# Mutating an antibody Fv against RelE

The target is the possible toxin-antitoxin stability system protein RelE.

Target sequence (residues cited without a prefix): MKYDVEYSKTAVNTIKKMNSSTSKLIRTWIEKNLINTENPRIKGKALTSDLKGLWRYRVGDYRILAEIQDNKIVILILD

Starting Fv (heavy chain H: and light chain L:, each numbered sequentially): VH: QVQLQQPGAELVKPGASVKLSCKASGYTSLAYISNWVKQRPGQGLEWIGNIRAFNGKINYNEKFKRKATLTVDTSSSTAYMQLSSLTSDDSAVYYCVRVDVFDGEDTYWGQGTLVTVSA VL: DIVMTQAAPSVSVTPGESVSISCRSSKSLDDPIHPIGLYWFLQRPGQSPQLLIYRVSNRASGVPDRFSGSGSGTAFTLRISRVEAEDVGVYYCLQSLDGKSTFGAGTKLELK

Folding the sequences together gives this model.
């Protein structure tokens, strides 16, 4: 029912390279909207049918590519 | 502007292998899929396969599963396709095609590499 | 494997008139959640293909509004109104359901 969030190695490295205010903005948004959510899709947009299970979110000037799995959201790319 | 750079031509002998490259400039995201497309002279387009840069997943057209091997080097923004056991049927233009996953409309084509298999 | 059929190998049209190009899939491309991955490309003589239409009906950047796409399920259409000389070439549809893609055989547009 509730979804956990995992970060890919690429996503972690991207966050580590961000300045602290940008990093906090993105992490806070993910914590508020994705961690333990029952509705992982409500704030995002489904990608095309050749990319089933993949979703896009927007936070400020950043786009998040994510995969929604069984009770888990994997953050793939922050860009 | 985004550009995909492919070598213009490759002349190879039957039975050999060739590794085709496709280097992107002006594109800095990892949120892309690299596709490869074959076109024989005077013929239509034939999808070979693709590789997702963001997770490494590869899909092949069954016809090419034993012919083509797809890789990407994300640090150099370069996609590769190796064609093995070349025959005259492999003589064609090979296009790389990069698709950005976020917008769905950003599709970039290279100019193609003409592969000629000749004894 | 999904087969994409473009029944007409060529069409002839008088400049200024309209033409439709059909594309049919062997399997429904509909998905209850994700947009349909159906695309149209134009290859002009001597050039690489270029994207015209993505996700059935959306025009790519720089593509004139006289190009339009429609369809669902197994049947899709590209419509070109007020055909111009620059529209000459071969039109391909492409499906990409479930990560694998298939082109149609192409439809050549010629001027009368």
């Amino acid at each position: 029912m509730k979804y956990d969030v995992e970060y890919s190695k690429t996503a972690v490295n991207t966050i580590k390279k961000m300045n602290s205010s940008t990093s906090k903005l993105i992490r806070t948004w993910i914590e508020k909207n994705l961690i333990n959510t029952e509705n992982p899709r409500i704030k995002g947009k489904a990608l095309t049918s050749d990319l089933k299970g993949l979703w896009r979110y927007r936070v400020g000037d950043y786009r998040i590519l994510a995969e929604i799995q069984d009770n888990k959201i994997v953050i793939l790319i922050l860009d | 502007q985004v550009q995909l750079q492919q070598p213009g031509a490759e002349l190879v002998k039957p039975g050999a292998s060739v590794k085709l490259s496709c280097k992107a400039s002006g594109y800095t995201s990892l949120a892309y899929i690299s596709n490869w497309v074959k076109q024989r002279p005077g013929q239509g387009l034939e999808w070979i396969g693709n590789i997702r840069a963001f997770n490494g997943k590869i899909n092949y057209n069954e016809k090419f599963k034993r012919k083509a091997t797809l890789t990407v080097d994300t640090s150099s923004s370069t996609a590769y396709m190796q064609l093995s056991s070349l025959t005259s049927d492999d003589s064609a233009v090979y296009y790389c095609v990069r698709v950005d996953v976020f917008d769905g409309e950003d599709t970039y084509w290279g100019q193609g590499t003409l592969v000629t298999v000749s004894a | 494997d999904i087969v994409m059929t473009q029944a007409a190998p060529s069409v002839s049209v008088t400049p200024g008139e309209s033409v439709s190009i059909s594309c049919r899939s062997s399997k429904s491309l509909d998905d209850p959640i994700h947009p349909i991955g159906l695309y149209w490309f134009l290859q002009r003589p001597g050039q690489s293909p270029q994207l015209l239409i993505y996700r059935v009906s959306n025009r790519a950047s720089g593509v004139p509004d006289r190009f339009s796409g429609s369809g669902s399920g197994t049947a899709f259409t590209l419509r070109i109104s007020r055909v111009e000389a620059e529209d000459v070439g071969v039109y391909y549809c492409l499906q990409s359901l479930d990560g694998k893609s298939t082109f149609g055989a192409g439809t050549k547009l010629e001027l009368k």

All structures and binding effects here are computed predictions that experiments would have to confirm.

Trial 1. Once H:I33T is introduced, predicted binding is neither tighter nor weaker. In CDR-H1, H:I33 rests against the target's L51, while the smaller, more polar threonine makes no steady contact. That hydrophobic contact seems dispensable, but the starting design stays.

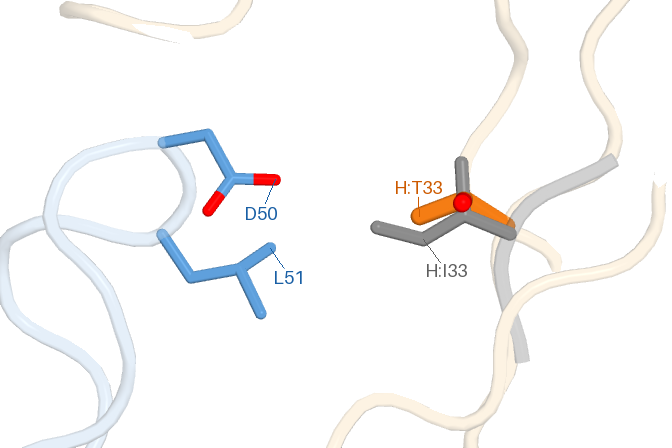
H:I33T near D50 and L51, with the old side chain in gray, the new one in orange and target residues in blue. These views use one predicted model apiece and draw its polar contacts as dashes; the text counts only contacts that most of the models share.

Trial 2. The short version for H:F102V, L:D31N and L:Y39D: likely far worse binding. Beforehand, H:F102 in CDR-H3 lies against R56, R63, I64, L65 and D79, while in CDR-L1, L:D31 forms a salt bridge with K52 and L:Y39 grazes T48 and D50. The mutant cannot be placed reliably, so its contacts are unknown. Losing the phenylalanine ring, losing the salt bridge or adding an acid near D50 could each hurt.

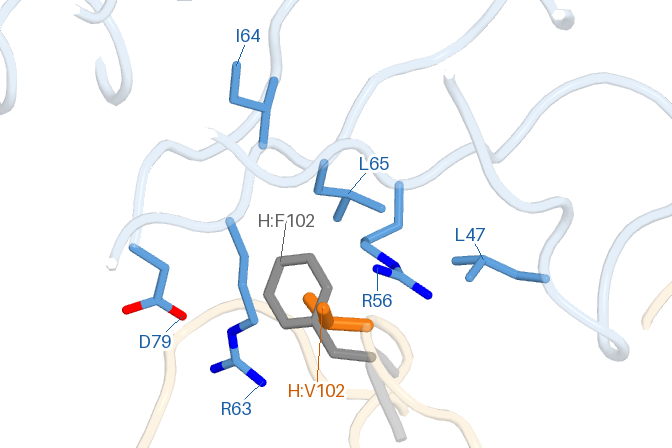
H:F102V with target residues L47, R56, R63, I64, L65 and D79.

Trial 3. For the binder carrying H:G56L and L:S96A, predicted association is favored over the best design so far. H:56 in CDR-H2 makes no lasting contact as either residue. In CDR-L3, alanine keeps serine's contact with D50 and adds a backbone hydrogen bond to S49. Nearby, L:G99 gains a backbone bond with D50, and L:D31 settles against K52. Dropping the hydroxyl may help the loop fit, though neither mutation is tested alone. Both carry forward.

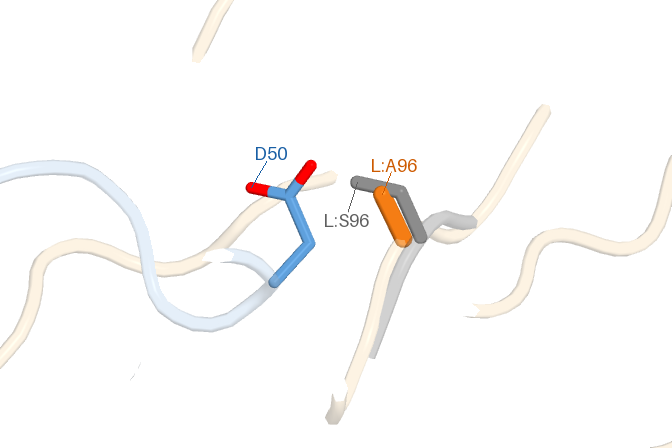
L:S96A beside target residue D50.

Trial 4. The sequence containing L:H34N, L:P35R and L:Y39W is predicted to bind far more loosely. In CDR-L1, L:H34 nestles into the target's A46–G53 loop and bonds to the backbone of L47 and G53, contacts that asparagine loses. Arginine gives up L:P35's backbone bonds to S49 and brings positive charge near K45, while tryptophan finds no stable partner. L:G37 also loses its bond to S49, suggesting that the mutations together unseat CDR-L1.

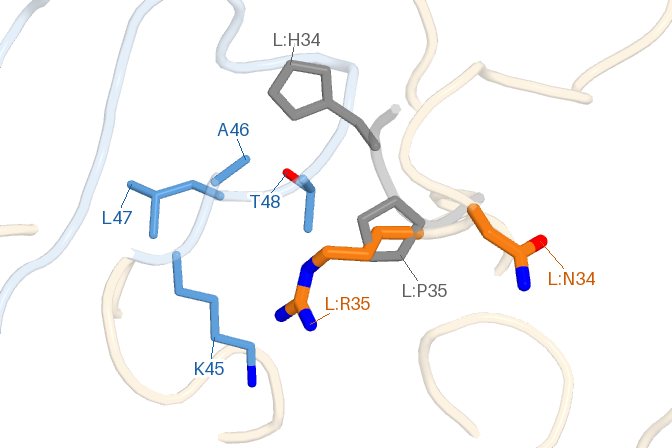
L:H34N and L:P35R near target residues K45, A46, L47 and T48, with the old binder laid onto the new pose.

Trial 5. H:G104E, H:D106N and L:L97F likely make the binder tighter than the best design so far. In CDR-L3, leucine only skims S49, D50 and K52, whereas the larger phenylalanine sits against S49. In CDR-H3, H:E104 brushes T48, and H:106 remains without a steady partner. Elsewhere, H:R52 reaches L51, and backbone bonds form from H:F102 to R56 and L:G99 to D50, although L:A96 loses its bond to S49. A closer fit may explain the gain, which belongs to the set. All three carry forward.

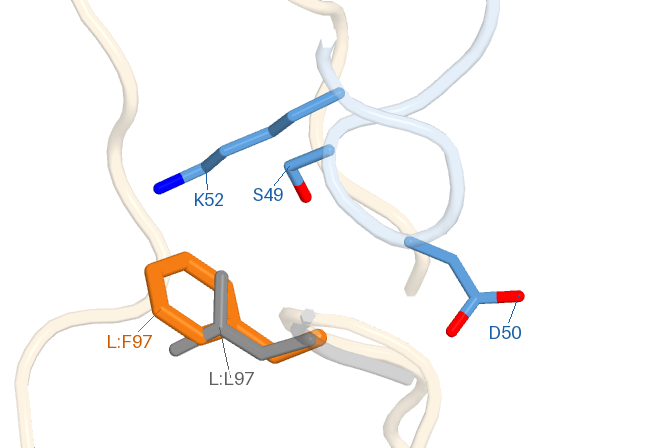
L:L97F with target residues S49, D50 and K52.

Trial 6. Once H:R52G, L:A96G and L:D98S are introduced, the Fv is expected to be a weaker binder. Glycine in CDR-H2 removes H:R52's hydrogen bond to the D50 backbone and its contact with L51. In CDR-L3, L:G96 scarcely reaches D50, and L:S98 trades a salt bridge with K52 and a backbone bond with S49 for contacts with D50 and L51. The new contacts apparently fail to compensate, and the glycines may also loosen the loops.

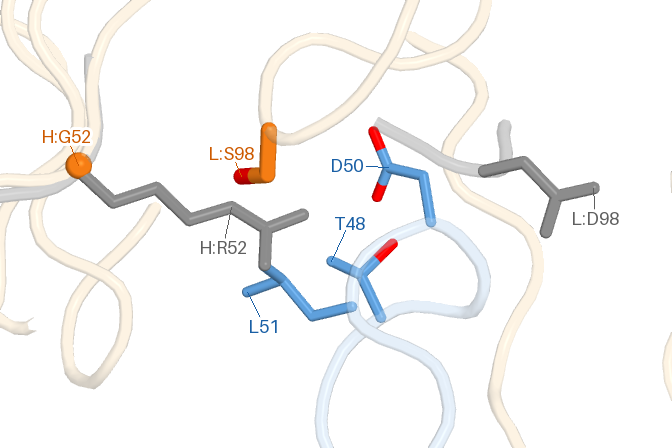
L:D98S and H:R52G near target residues T48, D50 and L51, with the old binder laid onto the new pose.

Trial 7. The short version for H:L30N and L:H34Y: likely worse binding. In CDR-H1, H:L30 makes a hydrophobic contact with I77 that polar asparagine hardly maintains. Tyrosine keeps L:H34's neighbors and adds W55, but bonds to the backbone of G53 instead of L47. Either change could be responsible.

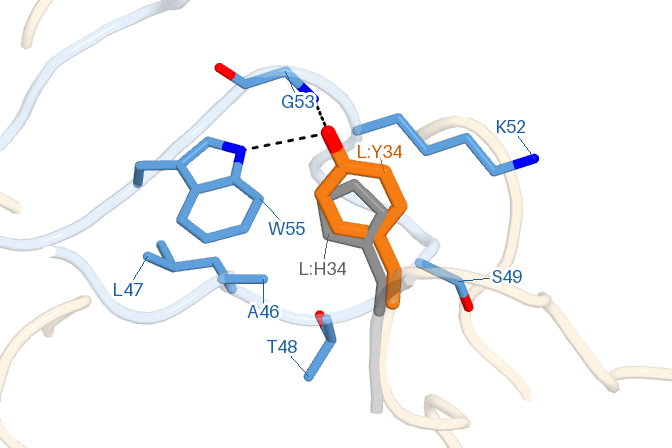
L:H34Y among target residues A46, L47, T48, S49, K52, G53 and W55.

Trial 8. For the binder carrying L:R55K, modelled association is on par with the best design so far. This CDR-L2 position stays positive and still leans on T48. Elsewhere, H:E104 gains a salt bridge with R56, H:F102's backbone bond moves from R56 to R63, and L:P35 loses a bond to S49. These shifts may cancel out, and arginine stays.

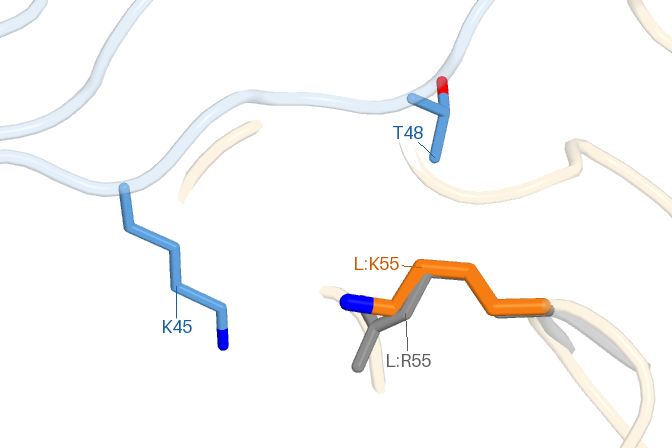
L:R55K with target residues K45 and T48.

Trial 9. The sequence containing H:I33V is predicted to bind about as tightly as before. One carbon shorter than isoleucine, valine only brushes L51, while H:V101 picks up a contact with L47. Close packing between H:33 and L51 again appears unnecessary, and the mutation is not kept.

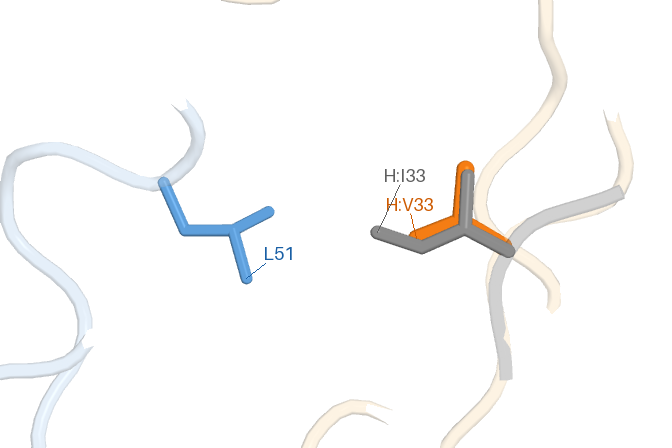
H:I33V beside target residue L51.

Trial 10. L:D31S, L:D98K and L:G99N likely make the binder much looser. Both aspartates form salt bridges with K52, so the mutations remove that lysine's acidic partners and substitute a positive charge for one. L:N99 also loses glycine's backbone bonds to D50, and L:P35 loses its bonds to S49. Although L:K98 gains a backbone bond with D50, the combined damage to charge pairing and backbone fit probably outweighs it.

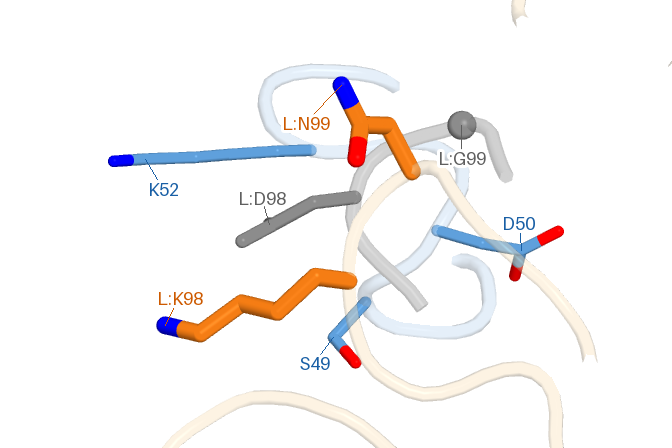
L:D98K and L:G99N with target residues S49, D50 and K52.

Trial 11. Once H:L30F is introduced, predicted binding weakens. Leucine lies against I77 on a target strand, whereas phenylalanine instead meets T10 on a helix. Both side chains are hydrophobic, so shape seems to matter: the ring may be too bulky for the spot beside I77.

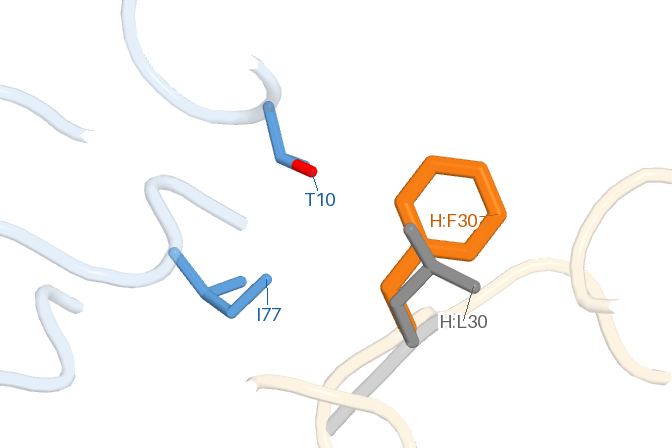
H:L30F with target residues T10 and I77.

Trial 12. The short version for H:F102D, L:H34T and L:D98Y: likely far worse binding. H:D102 forms salt bridges with K45, R56, R58 and R63 but gives up the ring's contacts with I64 and L65. L:T34 retains only S49 among histidine's partners, and L:Y98 loses the K52 salt bridge and the S49 backbone bond. New charge pairs apparently cannot offset these losses together.

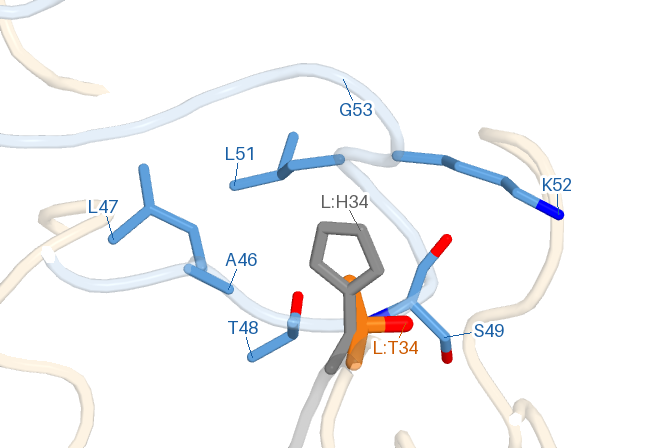
L:H34T among target residues A46, L47, T48, S49, L51, K52 and G53.

Trial 13. For the binder carrying H:I33P, computed association is less favorable than for the best design so far. Proline loses the L51 contact, but so does threonine in trial 1, without penalty. The likelier cause is proline's constrained backbone and missing amide hydrogen, which may distort CDR-H1.

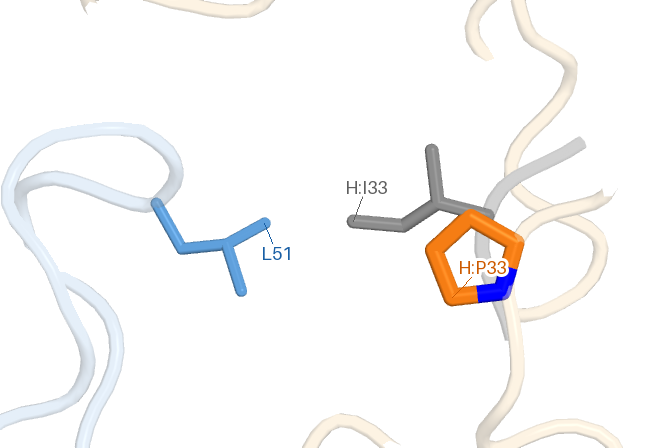
H:I33P beside target residue L51.

Trial 14. The sequence containing L:H34E is expected to bind much more loosely. Glutamate still meets A46, T48, S49 and K52, though its hydrogen bond goes to the backbone of G53 instead of L47, and L:D98 loses its packing against K52. These modest shifts hardly explain so large a drop. Enclosing a negative charge against the target's backbone may be costly, even with K52 nearby.

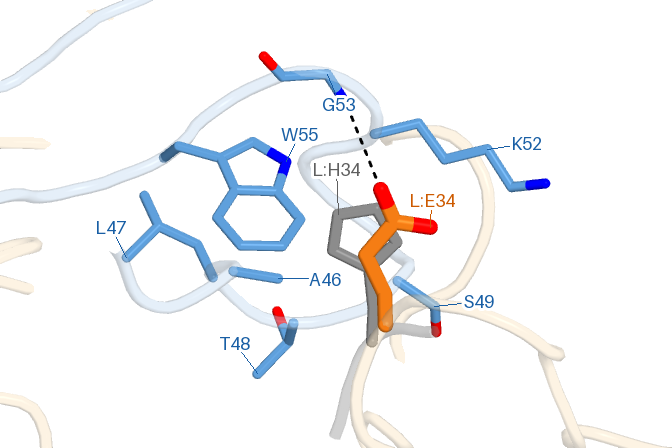
L:H34E among target residues A46, L47, T48, S49, K52, G53 and W55.

Trial 15. H:I33T likely makes the binder tighter than the best design so far, and it carries forward. Threonine again gives up L51. H:R52 also leaves L51, H:F102 loses its backbone bond to R56, L:D98 eases away from K52, and L:R55 comes near the like-charged K45. These contacts do not explain the gain. Since the same mutation is neutral in trial 1, its effect seems to depend on the mutations adopted in between.

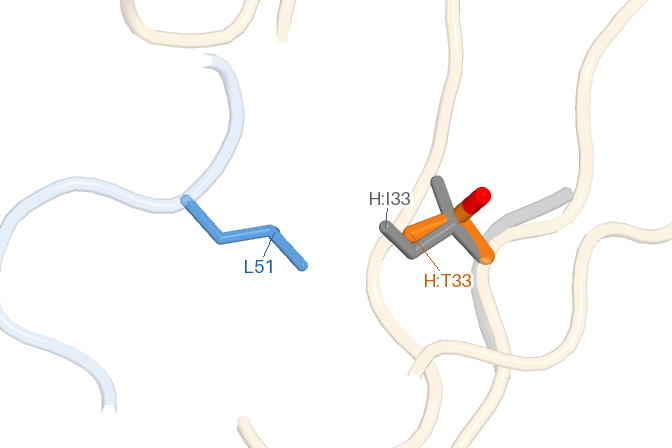
H:I33T beside target residue L51.

The best design overall carries H:I33T, H:G56L, H:G104E, H:D106N, L:S96A and L:L97F, and is predicted to bind far better than the start.

Final sequence: VH: QVQLQQPGAELVKPGASVKLSCKASGYTSLAYTSNWVKQRPGQGLEWIGNIRAFNLKINYNEKFKRKATLTVDTSSSTAYMQLSSLTSDDSAVYYCVRVDVFDEENTYWGQGTLVTVSA VL: DIVMTQAAPSVSVTPGESVSISCRSSKSLDDPIHPIGLYWFLQRPGQSPQLLIYRVSNRASGVPDRFSGSGSGTAFTLRISRVEAEDVGVYYCLQAFDGKSTFGAGTKLELK

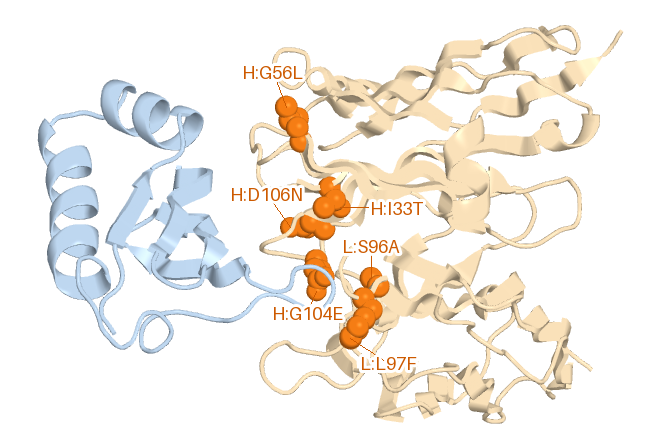
The whole final complex, with the target in pale blue, the binder in pale orange and side chains that differ from the start as orange spheres.

Against RelE, the predictions favor a light chain that follows the A46–G53 loop closely. That means histidine at L:34, backbone hydrogen bonds from L:P35, L:G37, L:D98 and L:G99 to S49 or D50, and acids at L:31 and L:98 near K52. A small alanine at L:96 and an aromatic ring at L:97 fit this arrangement. Except for L:34, these preferences rest on grouped mutations or modelled contacts alone.

On the heavy chain, the predictions favor leucine at H:30 against I77 and, in the final background, threonine at H:33. Less direct evidence supports an aromatic H:102 across R56 and R63–L65, and an arginine at H:52 that reaches the D50 backbone. The hydrophobic contacts of H:F54 and H:V101 and the salt bridge from H:D103 to R63 persist, though no trial tests them.

The predictions disfavor glutamate at L:34, phenylalanine at H:30, proline at H:33, and combinations that strip away the acids near K52 or the H:102 ring. They also suggest that extra salt bridges are no guarantee of improvement, and that a neutral mutation can be worth retrying once other positions have changed.